The binder covers a surface of a DUF6894 domain-containing protein from Sphingomonadales that is formed by the face of a helix, the neighboring strands and several loops. This surface mixes nonpolar side chains with acidic ones. The binder is a nanobody (VHH) of 121 residues. All structures and binding effects described here are computed predictions, not experimental observations.

Target sequence: MMPAFYFHLRGDEYHVPDLTGQEWPDEMEARREAERLAAELVDTARLAGGLPRGGTIEVLDADQRPILTLPLQSGERK

Starting nanobody: QVQLQESGGGLVQAGGSLRLSCTYSGQTSSIFFLGWFRQAPGKERETVATINAFGGGTQYADAVKGRFTISRDNAKDTVYLEMNSLKPEDTAVYYCASLVITSVRNRTTNWGQGTQVTVSS

This is the structural model for those sequences.
């Protein structure tokens, strides 16, 4: 049975919770997934000039313990 | 999913003004951005203006700064593009689009069908 990790998208003015979670073998693999999701989010938001400021992916384990907070690249264009 | 419907396109003389409207419906609480995009014949689709759904911050393509204004009316679920000092090079099909994010893994861009804007000299 692999541990579950929860990947929440959070910003200064928004919060998109991960209610489902994903199973990964360990924290290293969960971090790798967070990095992949961050890259995809940034890429998706490029058309809009980037994500709103202050965005992070916050990874928690099944006990609600914080594993990492991964800042998203601010993409506001000038 | 978000459905978008543009209106307000048409034929206008150079130097004139036009207001585009886009009504949206569906999962509107999950919209992160709304925007206007355009595609002229033989060219790639390009961003015209965007507005974020949280603080209302806007961004504009250099070619339209000072002439176009994007705005949103939350009560009417509508985003507008006010186009002033129109030029023939603004001629294009204009699309409204939304970026919806419901989870870190579920991100969808929804597009309207487009409205034609033609600027004659």
């Amino acid at each position: 049975m692999m541990p579950a990790f929860y990947f929440h998208l959070r910003g200064d003015e928004y919060h998109v919770p991960d209610l489902t979670g994903q199973e990964w073998p360990d924290e290293m693999e969960a971090r790798r997934e967070a990095e992949r999701l961050a890259a995809e989010l940034v890429d998706t938001a490029r058309l809009a000039g980037g994500l709103p400021r202050g965005g992070t992916i916050e990874v928690l384990d099944a006990d609600q313990r914080p594993i990492l907070t991964l800042p998203l690249q601010s993409g506001e264009r000038k | 999913q978000v459905q978008l419907q543009e209106s307000g396109g048409g034929l206008v003389q150079a130097g004139g003004s036009l207001r585009l409207s886009c009504t949206y419906s569906g999962q509107t609480s999950s919209i992160f951005f709304l925007g206007w995009f355009r595609q002229a014949p033989g060219k790639e689709r390009e961003t015209v203006a965007t507005i974020n759904a949280f603080g209302g911050g806007t961004q504009y393509a250099d070619a339209v700064k000072g002439r176009f204004t994007i705005s949103r009316d939350n009560a009417k679920d509508t985003v507008y593009l006010e186009m002033n000092s129109l030029k023939p090079e603004d001629t294009a099909v204009y699309y409204c689009a939304s970026l919806v994010i419901t989870s870190v893994r579920n991100r969808t861009t929804n597009w309207g069908q487009g409205t034609q804007v033609t600027v004659s000299s």

Residues are numbered sequentially along each chain, not by an antibody scheme. At the outset, the nanobody's CDR1 lies against a target strand and the region around the end of the helix. CDR2 approaches target Glu13, Tyr14 and Ala48, while CDR3 spans the helix and strands. Every substitution is made in the nanobody, and each variant is compared with the parent sequence, the best design up to that point.

## Variant 1: positions 102 and 105

Thr102Leu with Arg105Asn is predicted to diminish binding sharply. In CDR3, Arg105 forms a salt bridge with target Asp18 and a hydrogen bond with Gln22, whereas the shorter, neutral asparagine makes neither. Residue 102 only grazes target Val16 in either form, so the loss of arginine is the likelier cause.

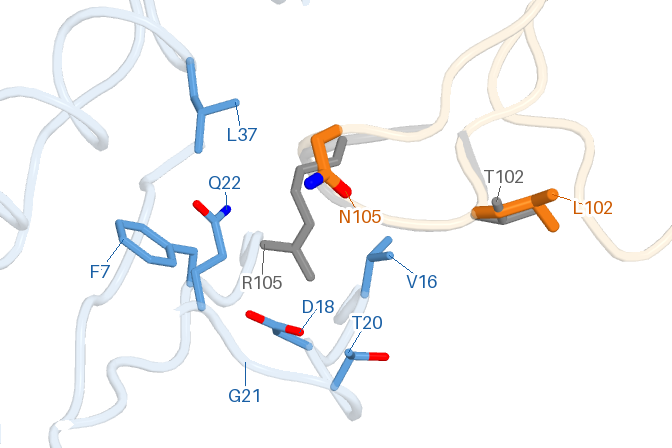
Arg105Asn and Thr102Leu near target Val16, Asp18 and Gln22, with old side chains in gray, new ones in orange and target residues in blue. Throughout, dashed lines are the polar contacts of just the one model drawn; the discussion ignores those that don't recur across predictions.

## Variant 2: positions 55 and 102

For Gly55Asn with Thr102Ser, the predicted effect is positive. Gly55 in CDR2 bonds to target Glu13 through its backbone, and asparagine brings a side-chain amide that can hydrogen bond to the same residue. Ser102 remains at the margin of target Val16. The amide plausibly explains the gain, although it is not tested alone. Both substitutions enter the parent sequence.

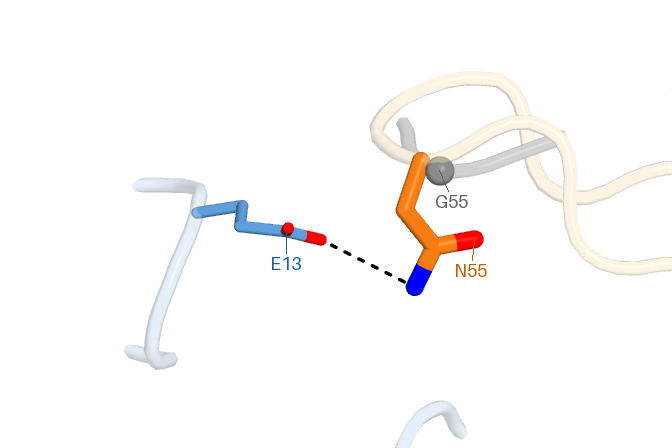
Gly55Asn beside target Glu13.

## Variant 3: positions 33 and 59

Phe33Tyr and Gln59Arg together are predicted to boost binding. The CDR1 tyrosine keeps the ring's packing on target Ala48 and Pro52, gives up Leu51 and adds a hydrogen bond to the Gly50 backbone. Arg59 in CDR2 rests on target Gly49, as glutamine did. Either substitution could contribute, and both are carried forward.

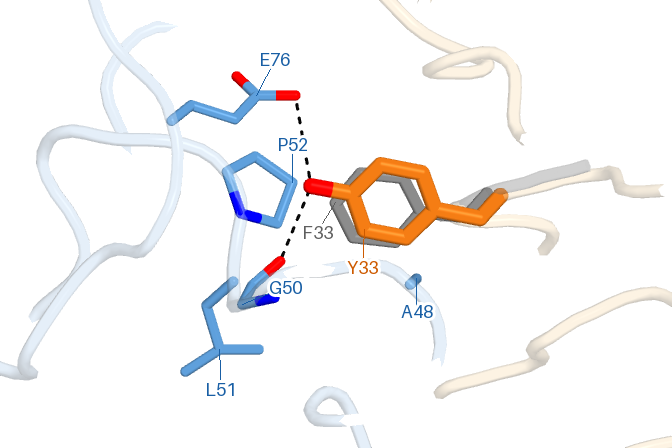
Phe33Tyr with target Ala48, Gly50, Leu51 and Pro52.

## Variant 4: positions 32 and 52

With Phe32Tyr and Asn52Ser, the nanobody is expected to be a much weaker binder, and no reliable binding arrangement emerges. In the parent, Phe32 of CDR1 sits among target Leu9, Tyr14, Val16 and Pro52, and Asn52 of CDR2 hydrogen bonds to Glu76. A hydroxyl may be unwelcome in that largely nonpolar site, and serine may be too short to reach the glutamate.

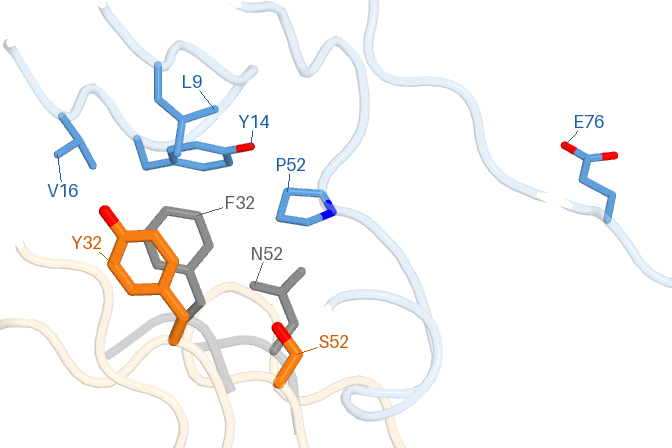
Phe32Tyr and Asn52Ser with target Leu9, Tyr14, Val16, Pro52 and Glu76.

## Variant 5: positions 32 and 33

Combining Phe32His and Tyr33His has a strongly negative predicted effect, and the nanobody's placement becomes uncertain. Histidine is smaller and more polar than either original residue, so it probably replaces their packing on target Leu9, Val16, Ala48 and Pro52 poorly.

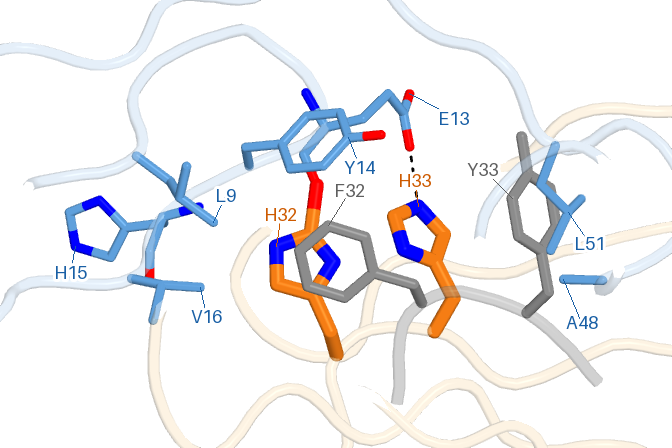
Phe32His and Tyr33His near target Leu9, Tyr14, Val16 and Ala48.

## Variant 6: positions 33 and 101

Tyr33Gly with Ile101Leu is predicted to diminish binding greatly. Glycine removes the ring and only brushes target Ala48, and the nanobody shifts. In CDR3, residue 101 moves from target Leu41 to Leu9, Tyr14, Val16 and Leu51, while the binder's Phe32 leaves that site for the helix. The new leucine contacts thus come at the expense of existing ones.

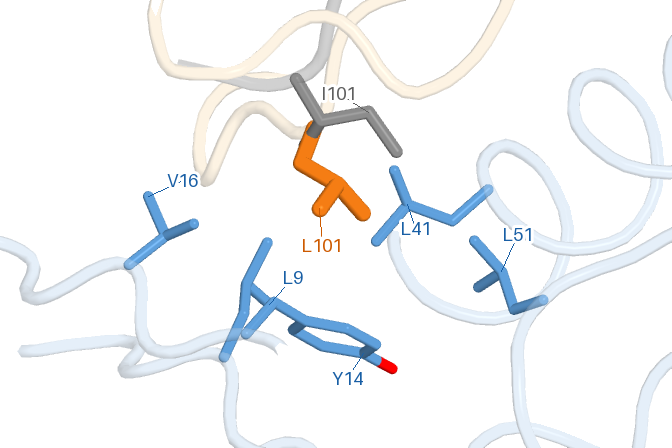
Ile101Leu among target Leu9, Tyr14, Val16, Leu41 and Leu51.

## Variant 7: positions 33 and 105

Tyr33Phe plus Arg105Gly gives what is expected to be a far weaker binder, with no dependable model of the complex. Phenylalanine was accommodated at position 33 in the starting design. Suspicion therefore falls mainly on glycine, which has no side chain to engage target Asp18 and Gln22.

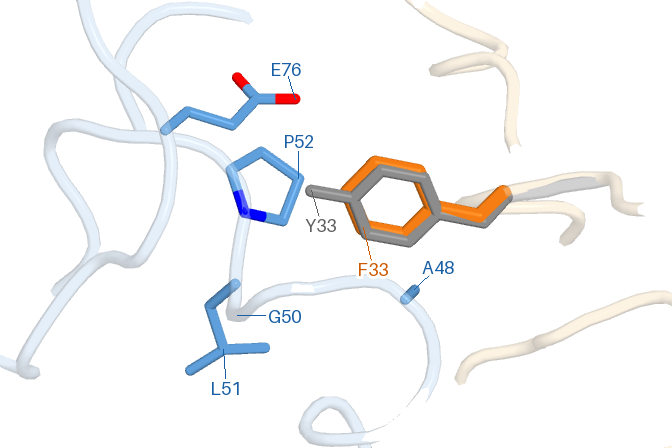
Tyr33Phe, overlaid on the parent's pose, near target Ala48, Gly50 and Pro52.

## Variant 8: positions 52 and 59

Asn52Leu with Arg59Tyr leaves predicted binding about the same. Leu52 trades the hydrogen bond to target Glu76 for packing on Pro52 and Arg77, and Tyr59 covers target Ala48 as well as Gly49. The binder's Thr50 gains hydrogen bonds, but its Phe32 loses contact with target Leu9 and Val16. Gains and losses appear to cancel, and the parent sequence stays.

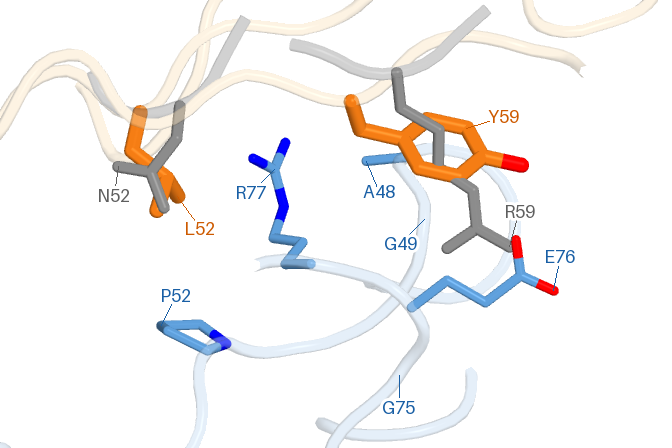
Arg59Tyr and Asn52Leu with target Ala48, Gly49, Pro52, Glu76 and Arg77.

## Variant 9: positions 103 and 107

The predicted effect of Ser103Thr with Arg107Tyr, both in CDR3, is strongly negative. Arg107 lies along the target helix, forming a salt bridge with Glu40 and a hydrogen bond with Thr44. Tyrosine preserves the packing but offers only a neutral hydrogen bond to Glu40. Residue 103 stays peripheral to target Val16, which points to the lost charge.

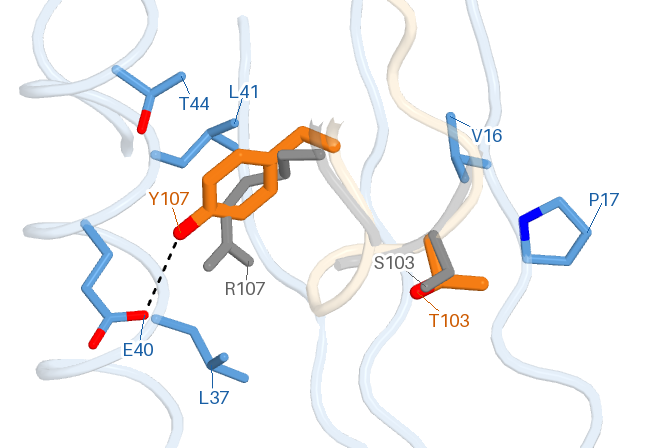
Arg107Tyr and Ser103Thr with target Val16, Glu40, Leu41 and Thr44.

## Variant 10: positions 54 and 103

Phe54Tyr and Ser103Arg are predicted to diminish binding severely, and the complex cannot be modelled with confidence. In the parent, Phe54 of CDR2 packs against target Tyr14 and Pro52. An added hydroxyl may disturb this fit, or a long, charged residue at 103 may be hard to accommodate beside target Val16.

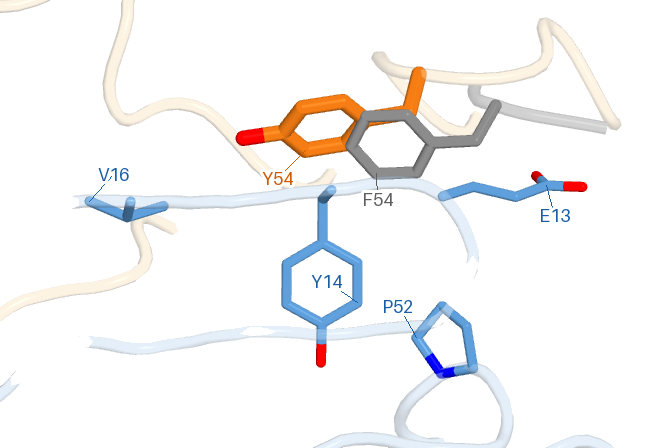
Phe54Tyr near target Glu13, Tyr14 and Pro52.

## Variant 11: positions 50 and 52

Thr50Gln with Asn52Glu, both in CDR2, is expected to make a much weaker binder. Gln50 adds a hydrogen bond to the target Ala48 backbone, but Glu52 loses the bond to target Glu76, and the binder's Asn55 lets go of Glu13. Leucine also gave up the Glu76 bond, with no net cost in variant 8, so repulsion between glutamates is a better guess than that lost bond alone.

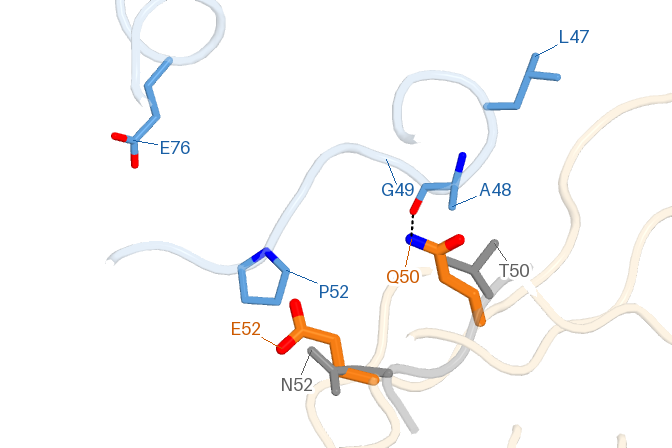
Thr50Gln and Asn52Glu with target Ala48, Pro52 and Glu76.

## Variant 12: positions 54 and 107

For Phe54Tyr with Arg107Val, the predicted effect is negative and large. Valine still touches target Leu41 and Thr44 but cannot pair with Glu40. Tyr54 keeps target Tyr14 and loses Pro52, while the binder's Phe32 slips off Leu9 and Val16. Both substitutions may be costly.

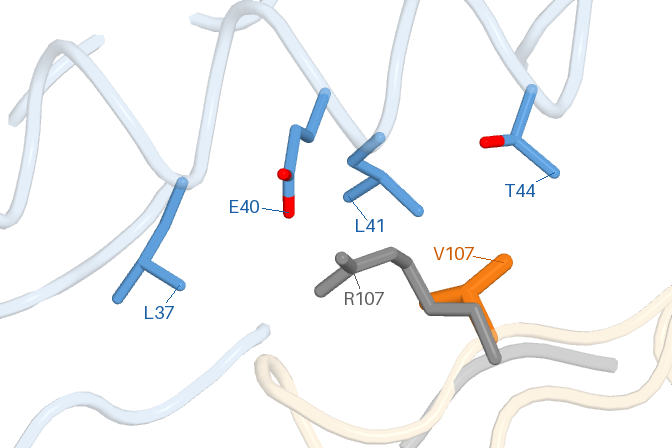
Arg107Val beside target Glu40, Leu41 and Thr44.

## Variant 13: positions 59 and 105

Arg59Ser with Arg105Tyr is predicted to diminish binding. Ser59 makes no lasting contact with the target. Tyr105 replaces the salt bridge to target Asp18 with a hydrogen bond and packs on Gln22 and Leu37. This partial replacement may be why the decline is milder than in the variants with asparagine or glycine here.

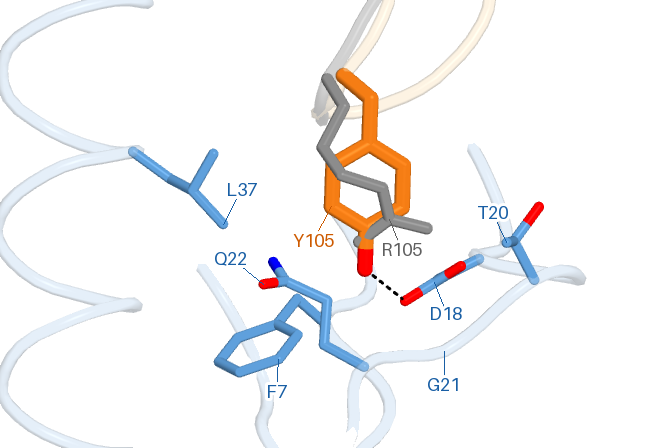
Arg105Tyr with target Asp18, Gln22 and Leu37.

## Variant 14: positions 33 and 103

Tyr33Trp and Ser103Trp yield what is expected to be a far weaker binder, with no well-defined placement. The bulky indole may not fit where tyrosine meets target Ala48 and Pro52, or where serine skirts Val16. The two possibilities cannot be separated.

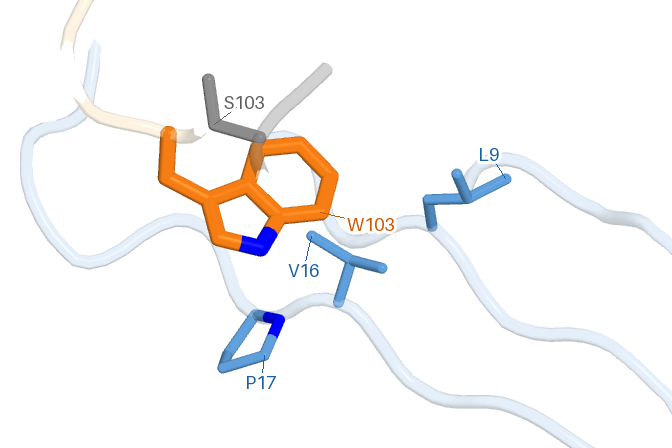
Ser103Trp, overlaid on the parent's pose, near target Leu9, Val16 and Pro17.

## Variant 15: positions 50 and 109

Thr50Leu with Thr109Met is predicted to boost binding. Leucine presents a larger nonpolar surface to target Ala48, and Met109 in CDR3 just reaches target Thr44, where threonine had no steady contact. The binder's Arg59 now hydrogen bonds to the Ala48 backbone, and its Leu99 packs on Thr44. Better packing along the helix may outweigh the hydrogen bonds that Tyr33 and Arg107 lose to target Gly50 and Thr44. Both substitutions join the parent sequence.

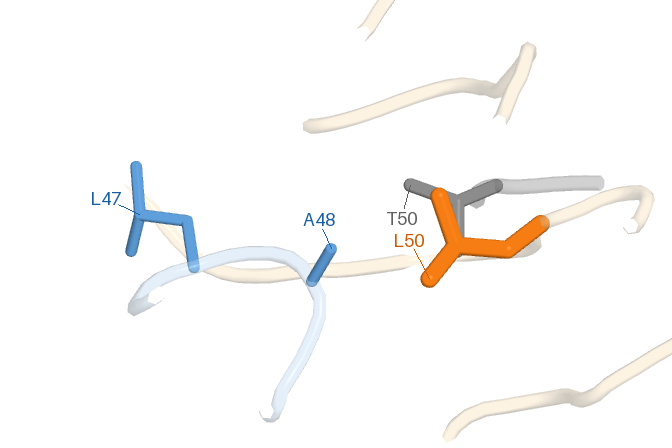
Thr50Leu beside target Leu47 and Ala48.

## Variant 16: positions 54 and 109

Pairing Phe54Tyr with Met109His has a strongly negative predicted effect. Tyr54 again loses target Pro52, this time packing on Glu13 and Tyr14. His109 only skims the helix, and the framework's Trp111 loses contact with target Leu47. Tyrosine at 54 has now fared badly with different partners, suggesting that its hydroxyl is a liability.

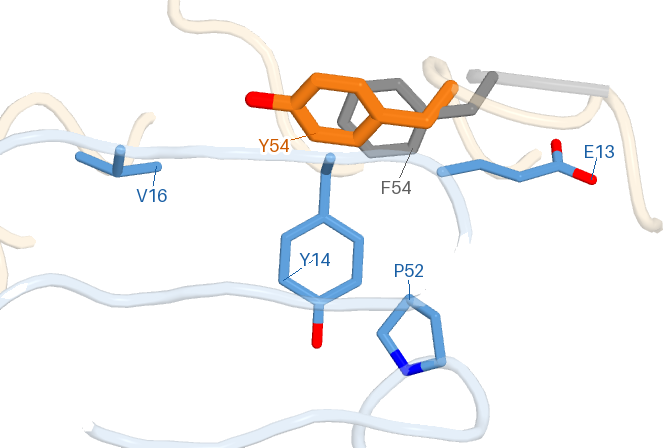
Phe54Tyr with target Glu13, Tyr14, Val16 and Pro52.

## Variant 17: positions 33 and 107

With Tyr33Leu and Arg107Lys, the nanobody is expected to be a much weaker binder. Leu33 retains target Ala48 but misses Pro52. Lysine preserves the salt bridge to target Glu40, yet both it and the binder's Leu99 lose their packing on Thr44. Keeping the charge is not enough in this combination, perhaps because shape matters at both sites.

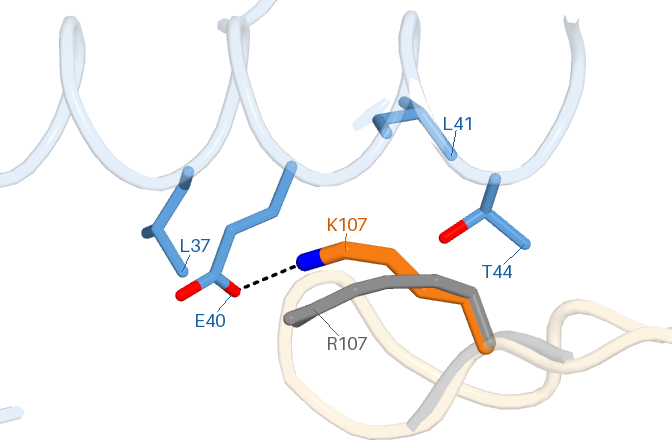
Arg107Lys beside target Glu40, Leu41 and Thr44.

## Variant 18: positions 33 and 59

Tyr33Ile with Arg59His is predicted to diminish binding greatly. Isoleucine loses the packing on target Ala48 and Pro52, and the shorter histidine lacks arginine's hydrogen bonds to the backbone of target Ala48 and Gly75. Both residues make only glancing contacts, and the binder's Asn55, Leu99 and Trp111 also lose interactions, suggesting a general loosening.

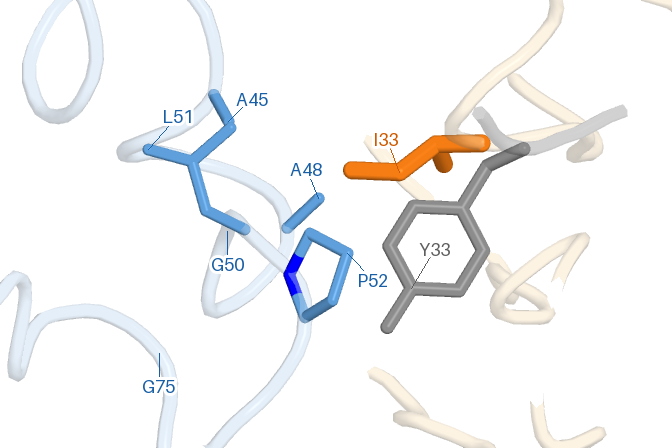
Tyr33Ile near target Ala45, Ala48, Gly50 and Pro52.

## The resulting design

The best design is variant 15, which carries Phe33Tyr, Thr50Leu, Gly55Asn, Gln59Arg, Thr102Ser and Thr109Met. Its interface is modelled with confidence, and it is expected to be a much stronger binder than the starting nanobody.

Final sequence: QVQLQESGGGLVQAGGSLRLSCTYSGQTSSIFYLGWFRQAPGKERETVALINAFNGGTRYADAVKGRFTISRDNAKDTVYLEMNSLKPEDTAVYYCASLVISSVRNRTMNWGQGTQVTVSS

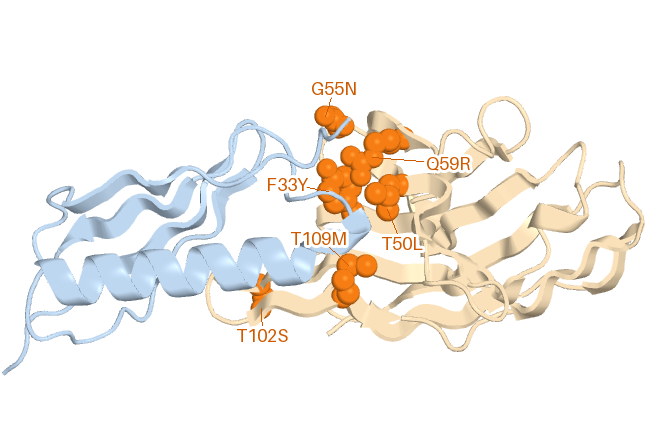
The whole final complex, with the target in pale blue, the nanobody in pale orange and side chains that differ from the start as orange spheres.

Because the substitutions came in pairs, preferences at single positions are inferences. The predictions favor an aromatic center in the binder: Phe32 against target Leu9, Tyr14 and Val16, Tyr33 over Ala48 and Pro52, and Phe54 against Tyr14 and Pro52. Around it, the binder's Leu50, Leu99, Ile101 and Val104 cover the nonpolar helix and strands, while framework Phe37 and Trp111 meet target Leu47.

For the polar contacts, the predictions favor arginines at binder positions 105 and 107, paired with target Asp18 and Glu40. They also favor Asn55 bonding to target Glu13 and a long side chain at 59, where arginine reaches the target backbone. They disfavor replacing either CDR3 arginine, making the rings at 32 or 54 more polar, putting anything but a six-membered aromatic ring at 33, enlarging Ser103, and placing an acidic residue at 52 near target Glu76.